Design review of a minibinder against Moraxella atlantae phosphoserine phosphatase

The target is phosphoserine phosphatase from Moraxella atlantae.

Target sequence: MKKMAFIDMEGVLIPEIWPYLADCLGLEALKVTTRDIPDYQALMKTRIDCLKNNQIDFQTVRNFVDKLHPLMNANKFVQSLKDKNYEVNIVSDSFYQLLGGFFIELNIIPSSAYCHHLVIDAEGFISSVEYTRTQGKHETVNALLNRSVHSIAVGDAFNDFSMLQAVSEGFLFSPSDTVKKLAPDTIQVVHQYNDILLALN

Starting binder: SLEDEYEEAKSFFESIDFGGDYKDDAKKFYKMYYDVYNKIIAALNSENATEENAKLLKKLFELFPAFQEELAQ

Co-folded model of the target and the binder:
């Protein structure tokens, strides 16, 4: 009988990619978040349009992202979960085309990651997103859960709430004040990986 | 051609020493794999959709499990 962990990438194991890209490219429009545009599909359309209008192709985006590394102690956190016999699964609204280096650095097999795909046009620009979920991260979690399995989830943002509520113990990692204020009472707010590890057997 | 890029990615994968310091090579293969993937999907979404490109996508998908098996070691 297996214990399962469902872990977000951005804001939990790695930096947030879009604010970083905004700084690298000098494009303030890329700093928009779900606080500004709550509809994730609309947010991504805004980001894609911004890149295209400024002639920033996918290779340029990936080259900047490849310079990022996991957050301090993220590798140790993933290993600690494995040492406690948790199967580690990534559930992210980011993209396979951008996350590969992080999977390898974190010793996460890509088949244990559940992300979206970027669609790249013939000119090399990001043109759209192929979404793998229609309702939220809970779809992925519910498809993988066995009812006899103890499960945890870790996220940091509004789009993680459905996942955090679908598991045995949901952890909200270093949330913004706005996210923290709106978090369901059943979700445990934490500020460092060790807080999560100490809550587990 | 896309077939040539596939063969280049496959040959590169086969050259990786997973017993050594493999992570930089693994990251390079991951990028090569998705470069081919992205181009095939672009072709399949365009007026250049062909049975040959669909078959190439299937070949590409068959390559990735071997890579993941090595990473699991």
């Amino acid at each position: 009988m297996k214990k399962m962990a469902f872990i977000d990438m951005e804001g939990v194991l790695i930096p947030e990619i879009w604010p970083y890209l905004a700084d690298c490219l000098g494009l303030e429009a890329l700093k928009v978040t779900t606080r500004d545009i709550p509809d994730y599909q609309a947010l991504m359309k805004t980001r894609i349009d911004c890149l295209k209008n400024n002639q920033i192709d996918f290779q340029t985006v990936r080259n900047f992202v490849d310079k990022l590394h996991p957050l301090m102690n993220a590798n140790k956190f993933v290993q600690s979960l494995k040492d406690k016999n948790y199967e580690v699964n990534i559930v992210s609204d980011s993209f396979y085309q951008l996350l590969g280096g992080f999977f390898i650095e974190l010793n996460i097999i890509p088949s244990s990651a559940y992300c979206h795909h970027l669609v790249i046009d013939a000119e090399g620009f990001i043109s759209s997103v192929e979404y793998t979920r229609t309702q939220g991260k809970h779809e992925t979690v519910n498809a993988l859960l066995n009812r006899s399995v103890h499960s945890i989830a870790v996220g940091d943002a509004f789009n993680d709430f459905s996942m955090l509520q679908a598991v045995s113990e949901g952890f909200l990692f270093s949330p913004s004040d706005t996210v923290k204020k709106l978090a369901p009472d059943t979700i445990q707010v934490v500020h460092q990986y060790n807080d999560i590890l100490l809550a587990l057997n | 051609s896309l077939e040539d890029e596939y063969e280049e990615a496959k040959s590169f994968f086969e050259s990786i020493d997973f017993g050594g310091d493999y992570k930089d090579d693994a990251k390079k293969f991951y990028k090569m794999y998705y470069d081919v993937y992205n181009k095939i999907i672009a072709a399949l979404n365009s007026e250049n959709a062909t049975e040959e490109n669909a078959k190439l996508l299937k070949k590409l998908f068959e390559l990735f499990p071997a890579f993941q098996e090595e990473l699991a070691q």

All structures and outcomes here come from computation, and none is measured by experiment.

The first candidate is N38D, and its predicted affinity trails far behind that of the starting design. In the binder's second helix, Asn38 hydrogen-bonds to target Gln97 and rests against target Ile120. With aspartate, the binder has no reliable placement on the target. Aspartate keeps the shape but trades a hydrogen-bond donor for a negative charge, which probably suits neither neighbor. The starting sequence remains the working design.

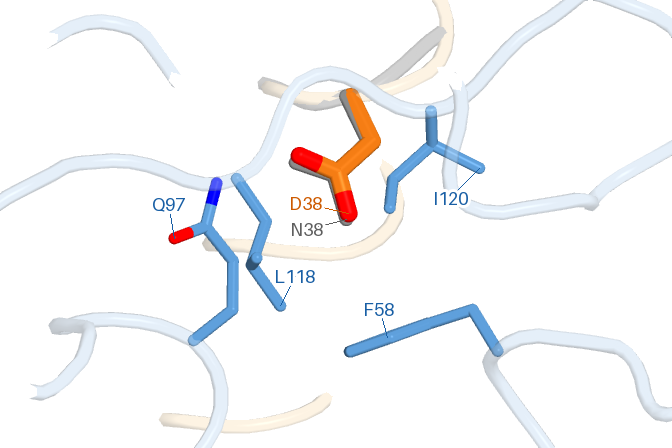
N38D laid onto the earlier pose near target Gln97 and Ile120, with the old side chain gray, the new one orange and target residues blue. Throughout, dashed lines are the polar contacts of just the one model drawn; some don't hold up in repeat predictions, and the text doesn't count them.

With A72L, the binder is predicted to be about on par with the working design. Ala72, in the binder's third helix, lies against target Ile109, and leucine does the same. The extra bulk finds no new partner, and alanine stays.

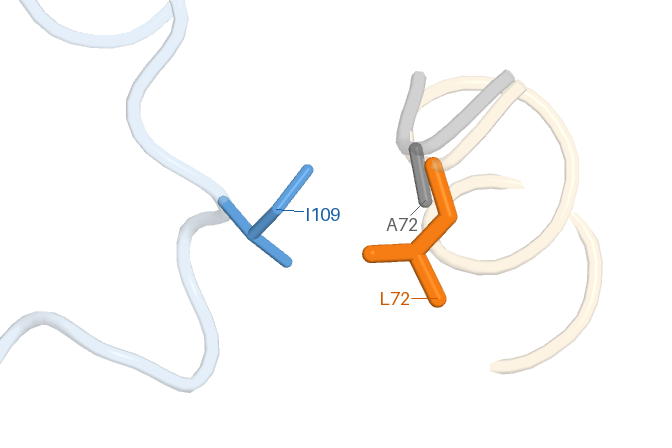
A72L beside target Ile109.

With N38M+A42E, affinity is expected to drop sharply, and no convincing complex forms. Methionine cannot reproduce the amide's hydrogen bond to target Gln97. Binder Ala42 only grazes target Ile120, Asp121 and Ala122, and a glutamate there may be repelled by Asp121. Either edit could be responsible.

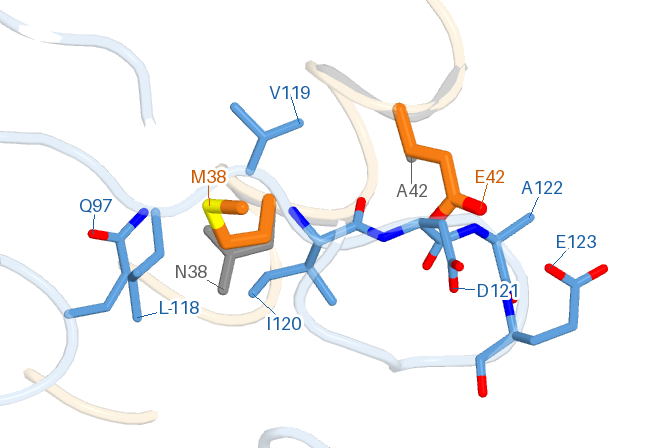
N38M+A42E laid onto the earlier pose near target Gln97, Ile120 and Asp121.

The affinity computed for P65G exceeds that of the working design. Neither proline nor glycine at this third-helix position holds a contact with the target. Elsewhere, binder Leu71 gains contact with target Ile104, while binder Ala72 eases away from target Ile109. Removing the rigid proline may let the helix settle differently, though the contacts do not establish the cause. P65G is carried forward.

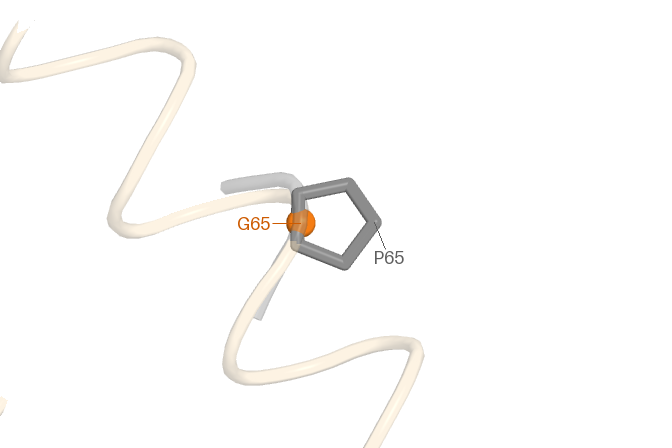
P65G, with no target residue near enough to draw.

Y37F+A42S gives a binder predicted to be far looser than the working design, with no dependable bound position. Binder Tyr37, which leans on target His117, loses its hydroxyl, while binder Ala42 gains one beside the nonpolar target Ile120. Both changes are small, and their effects cannot be separated.

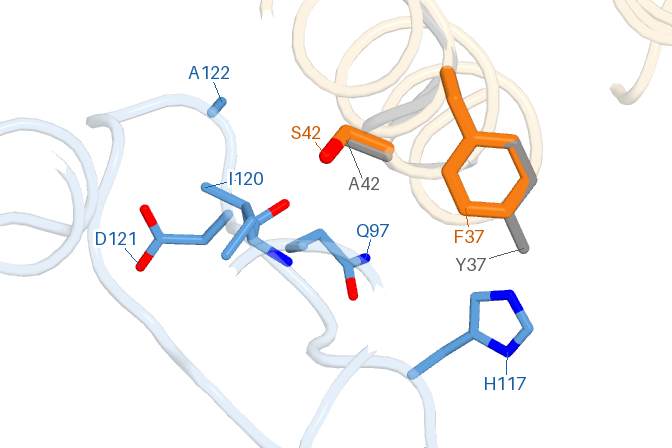
Y37F+A42S laid onto the earlier pose near target His117 and Ile120.

When N38D is made on the design carrying Gly65, predicted affinity again falls steeply. The binder's contacts with target Gln97 and Ile120 give way to an uncertain placement, so the improved background does not make up for replacing the amide.

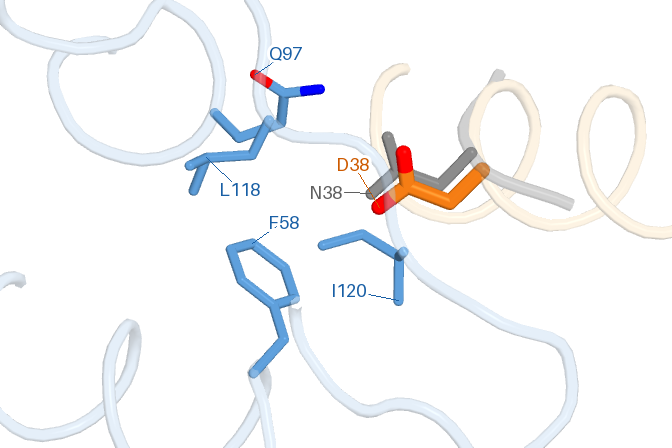
N38D laid onto the earlier pose among target Phe58, Gln97, Leu118 and Ile120.

For N38D+N45T, modelled affinity falls far short of the working design's, and the complex is poorly defined. Binder Asn45 only brushes target Val119. Aspartate at binder position 38 is enough to produce such a loss alone, so this candidate says little about threonine.

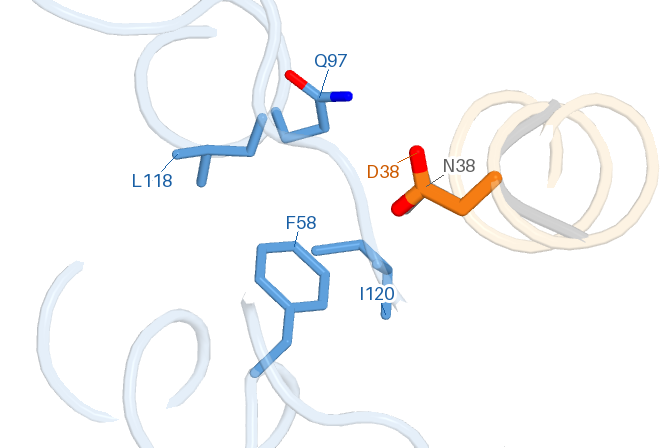
N38D laid onto the earlier pose near target Gln97 and Ile120.

K23W is predicted to leave the binder much looser. Lys23, early in the binder's second helix, lies against target Ile104 and hydrogen-bonds to target Asn107, whereas the tryptophan variant finds no clear fit. Lysine offers a slim nonpolar stem with a polar tip, and a broad, rigid ring probably cannot serve both partners in that space.

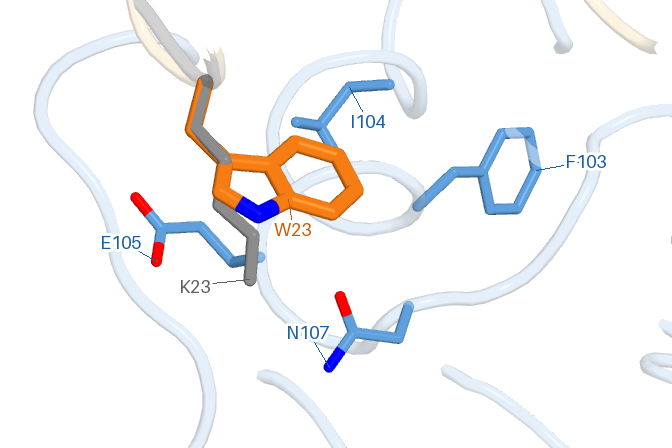
K23W laid onto the earlier pose near target Ile104 and Asn107.

With Y22L+F64L, affinity is expected to decrease greatly, and the binder's position becomes uncertain. Binder Tyr22 scarcely reaches target Asn107, while binder Phe64 sits against target Pro110. Aromatic faces pair well with proline rings, which makes F64L a plausible cause, but Y22L could also contribute, perhaps through the binder's fold.

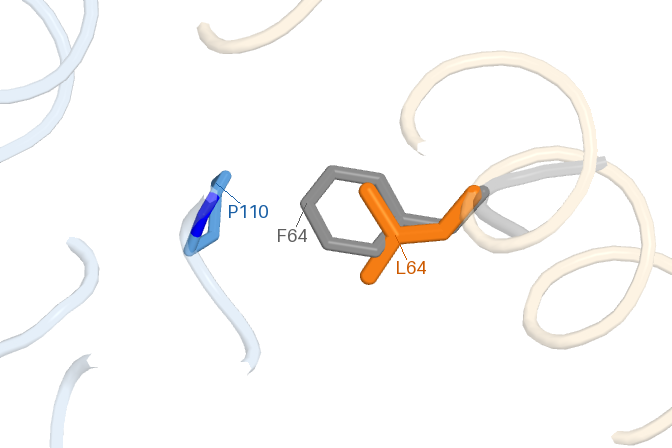
F64L laid onto the earlier pose beside target Pro110.

The predicted affinity of Y34K+A72K lies far below that of the working design, with no trustworthy complex. Binder Tyr34 covers target Tyr96 and Gln97, and binder Ala72 now only skims target Ile109. Trading a broad ring for a flexible, charged chain at position 34 seems the likelier problem, although neither lysine is tested alone.

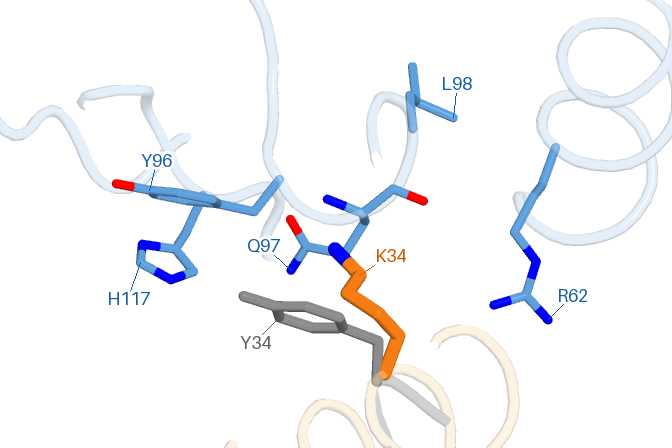
Y34K laid onto the earlier pose near target Arg62, Tyr96 and Gln97.

Y30V yields a binder modelled as far looser than the working design. Binder Tyr30 hydrogen-bonds to the backbone of target Tyr96 and nestles among target Tyr96, Gly100, Phe103 and Pro110. With valine, the binder no longer docks reliably. The short side chain presumably neither fills this nonpolar hollow nor replaces the hydrogen bond.

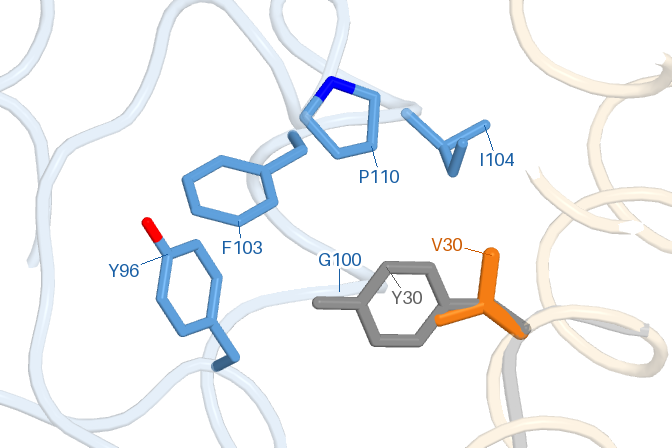
Y30V laid onto the earlier pose among target Tyr96, Gly100, Phe103 and Pro110.

With K23A+Y30P, predicted affinity drops heavily and no clear binding mode remains. Alanine cannot make the lysine's hydrogen bond to target Asn107. Proline removes the ring lying among target Tyr96, Phe103 and Pro110, and may also kink the binder's second helix. The share due to each edit is unknown.

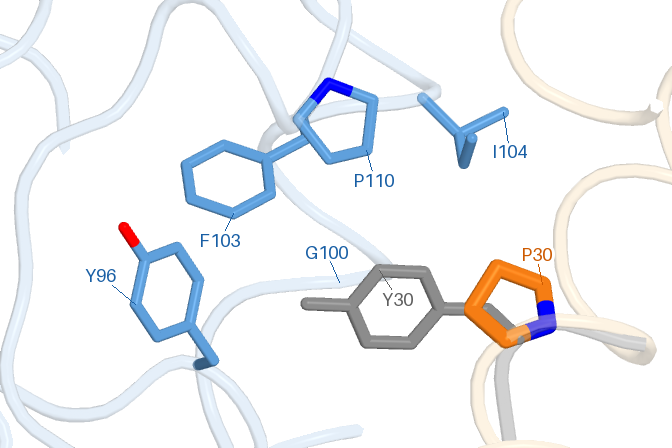
Y30P laid onto the earlier pose near target Tyr96, Phe103 and Pro110.

The affinity computed for Y22K+N38M trails the working design's by a wide margin, and the placement is again unreliable. Binder Tyr22 has only a glancing contact with target Asn107, whereas binder Asn38 bonds to target Gln97. Methionine is not isolated here, but the result fits a need for the amide at position 38.

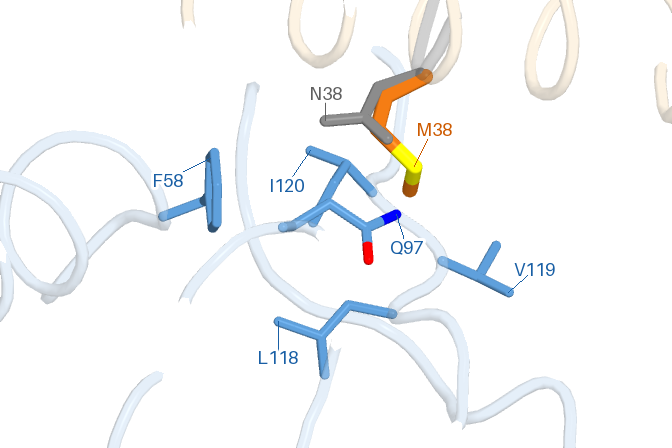
N38M laid onto the earlier pose near target Gln97 and Ile120.

F67K is predicted to make the binder much looser. Phe67, in the binder's third helix, hardly meets target Ile104, so its contacts do not explain why the lysine variant lacks a defined fit. The ring may support packing between the binder's helices, where a charge would be costly.

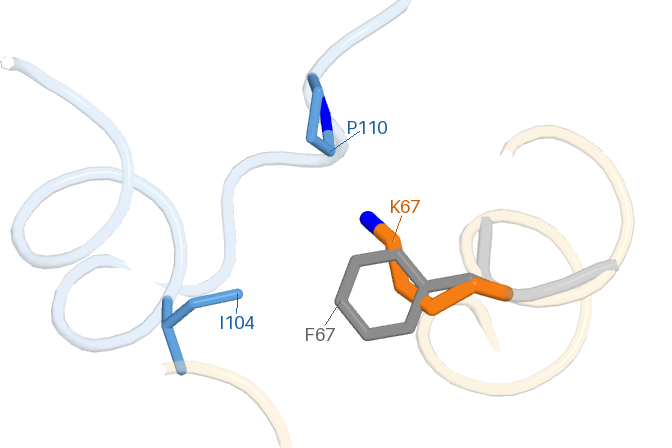
F67K laid onto the earlier pose near target Ile104 and Pro110.

With A42L, affinity for the target is expected to increase. Ala42, late in the binder's second helix, only grazes target Ile120, while leucine settles against Asp121 and Ala122 in the adjoining target loop. A longer, uncharged side chain probably spans a gap that alanine leaves open. A42L joins P65G in the working design.

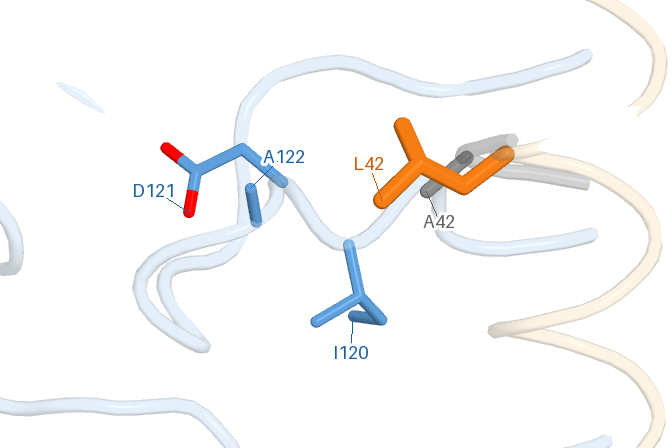
A42L beside target Ile120, Asp121 and Ala122.

The predicted affinity of Y33F+Q68N exceeds that of the working design. Binder position 33 has no lasting target contact with either ring. Binder Gln68 touches target Ile109, Pro110 and Ser111 and hydrogen-bonds to the Ser111 backbone. Asparagine gives up Pro110, keeps the rest and adds a further hydrogen bond to Ser111, while binder Leu71 picks up contact with target Pro110. The shorter amide may fit this loop better, but an indirect benefit from Y33F cannot be excluded. Both edits are kept.

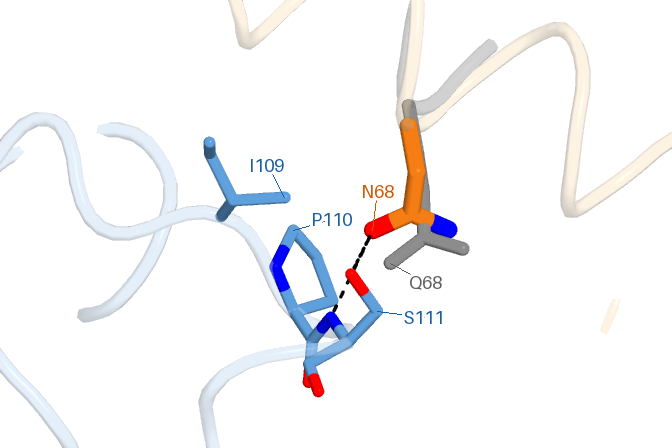
Q68N beside target Ile109, Pro110 and Ser111.

Y37R gives a binder predicted to be far looser than the working design. Binder Tyr37 rests on target His117, and with arginine no dependable complex emerges. Together with the earlier candidate containing Y37F, this suggests that the site prefers tyrosine, though the role of its hydroxyl is unproven. Tyr37 stays.

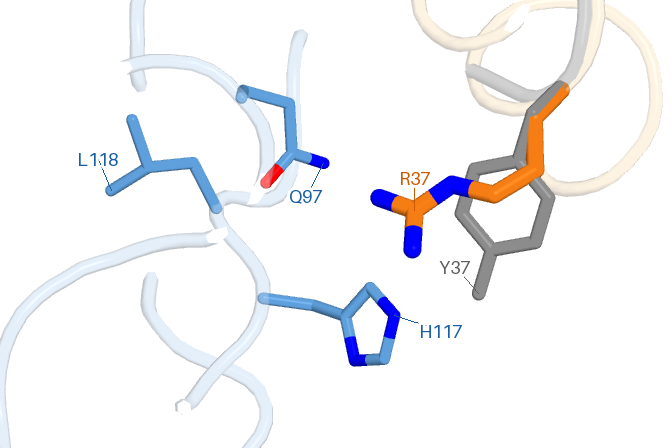
Y37R laid onto the earlier pose near target Gln97, His117 and Leu118.

The best design overall carries Y33F+A42L+P65G+Q68N. It is predicted to bind far better than the starting design, and its interface is modelled with confidence.

Final binder: SLEDEYEEAKSFFESIDFGGDYKDDAKKFYKMFYDVYNKIILALNSENATEENAKLLKKLFELFGAFNEELAQ

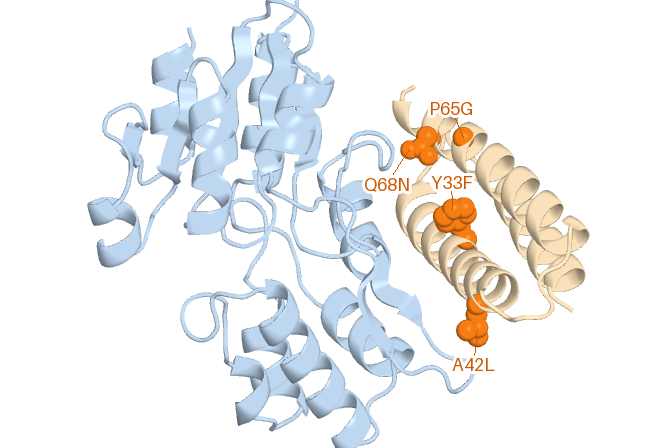
The whole final complex, with the target pale blue, the binder pale orange and side chains that differ from the start as orange spheres.

The predictions favor a binder whose second helix carries most of the interface. They want tyrosine at position 30 to fill the hollow around target Tyr96, Phe103 and Pro110, and the neutral amide of Asn38 to bond with target Gln97. They also favor Lys23 against target Ile104 and Asn107, Tyr37 on target His117 and, less certainly, Tyr34 over target Tyr96 and Gln97. Leucine at position 42 extends the interface to target Asp121 and Ala122. Binder Lys27, Lys31 and Asp35 form salt bridges with target Glu105, Asp66 and Arg62 respectively, although no candidate tests them.

On the binder's third helix, the favored arrangement has Phe64 on target Pro110, Leu71 on target Ile104 and Pro110, and Asn68 bonding to target Ser111, with Asn68 assessed only alongside binder Phe33. Glycine is preferred to proline at position 65, Phe67 is worth keeping despite its slight contact, and leucine at 72 brings no evident gain. The predictions argue against aspartate at 38, valine at 30, tryptophan at 23, and a positive charge in place of the ring at 37 or 67. The other losses come from paired edits, so those substitutions are suspect, but their individual costs are unknown.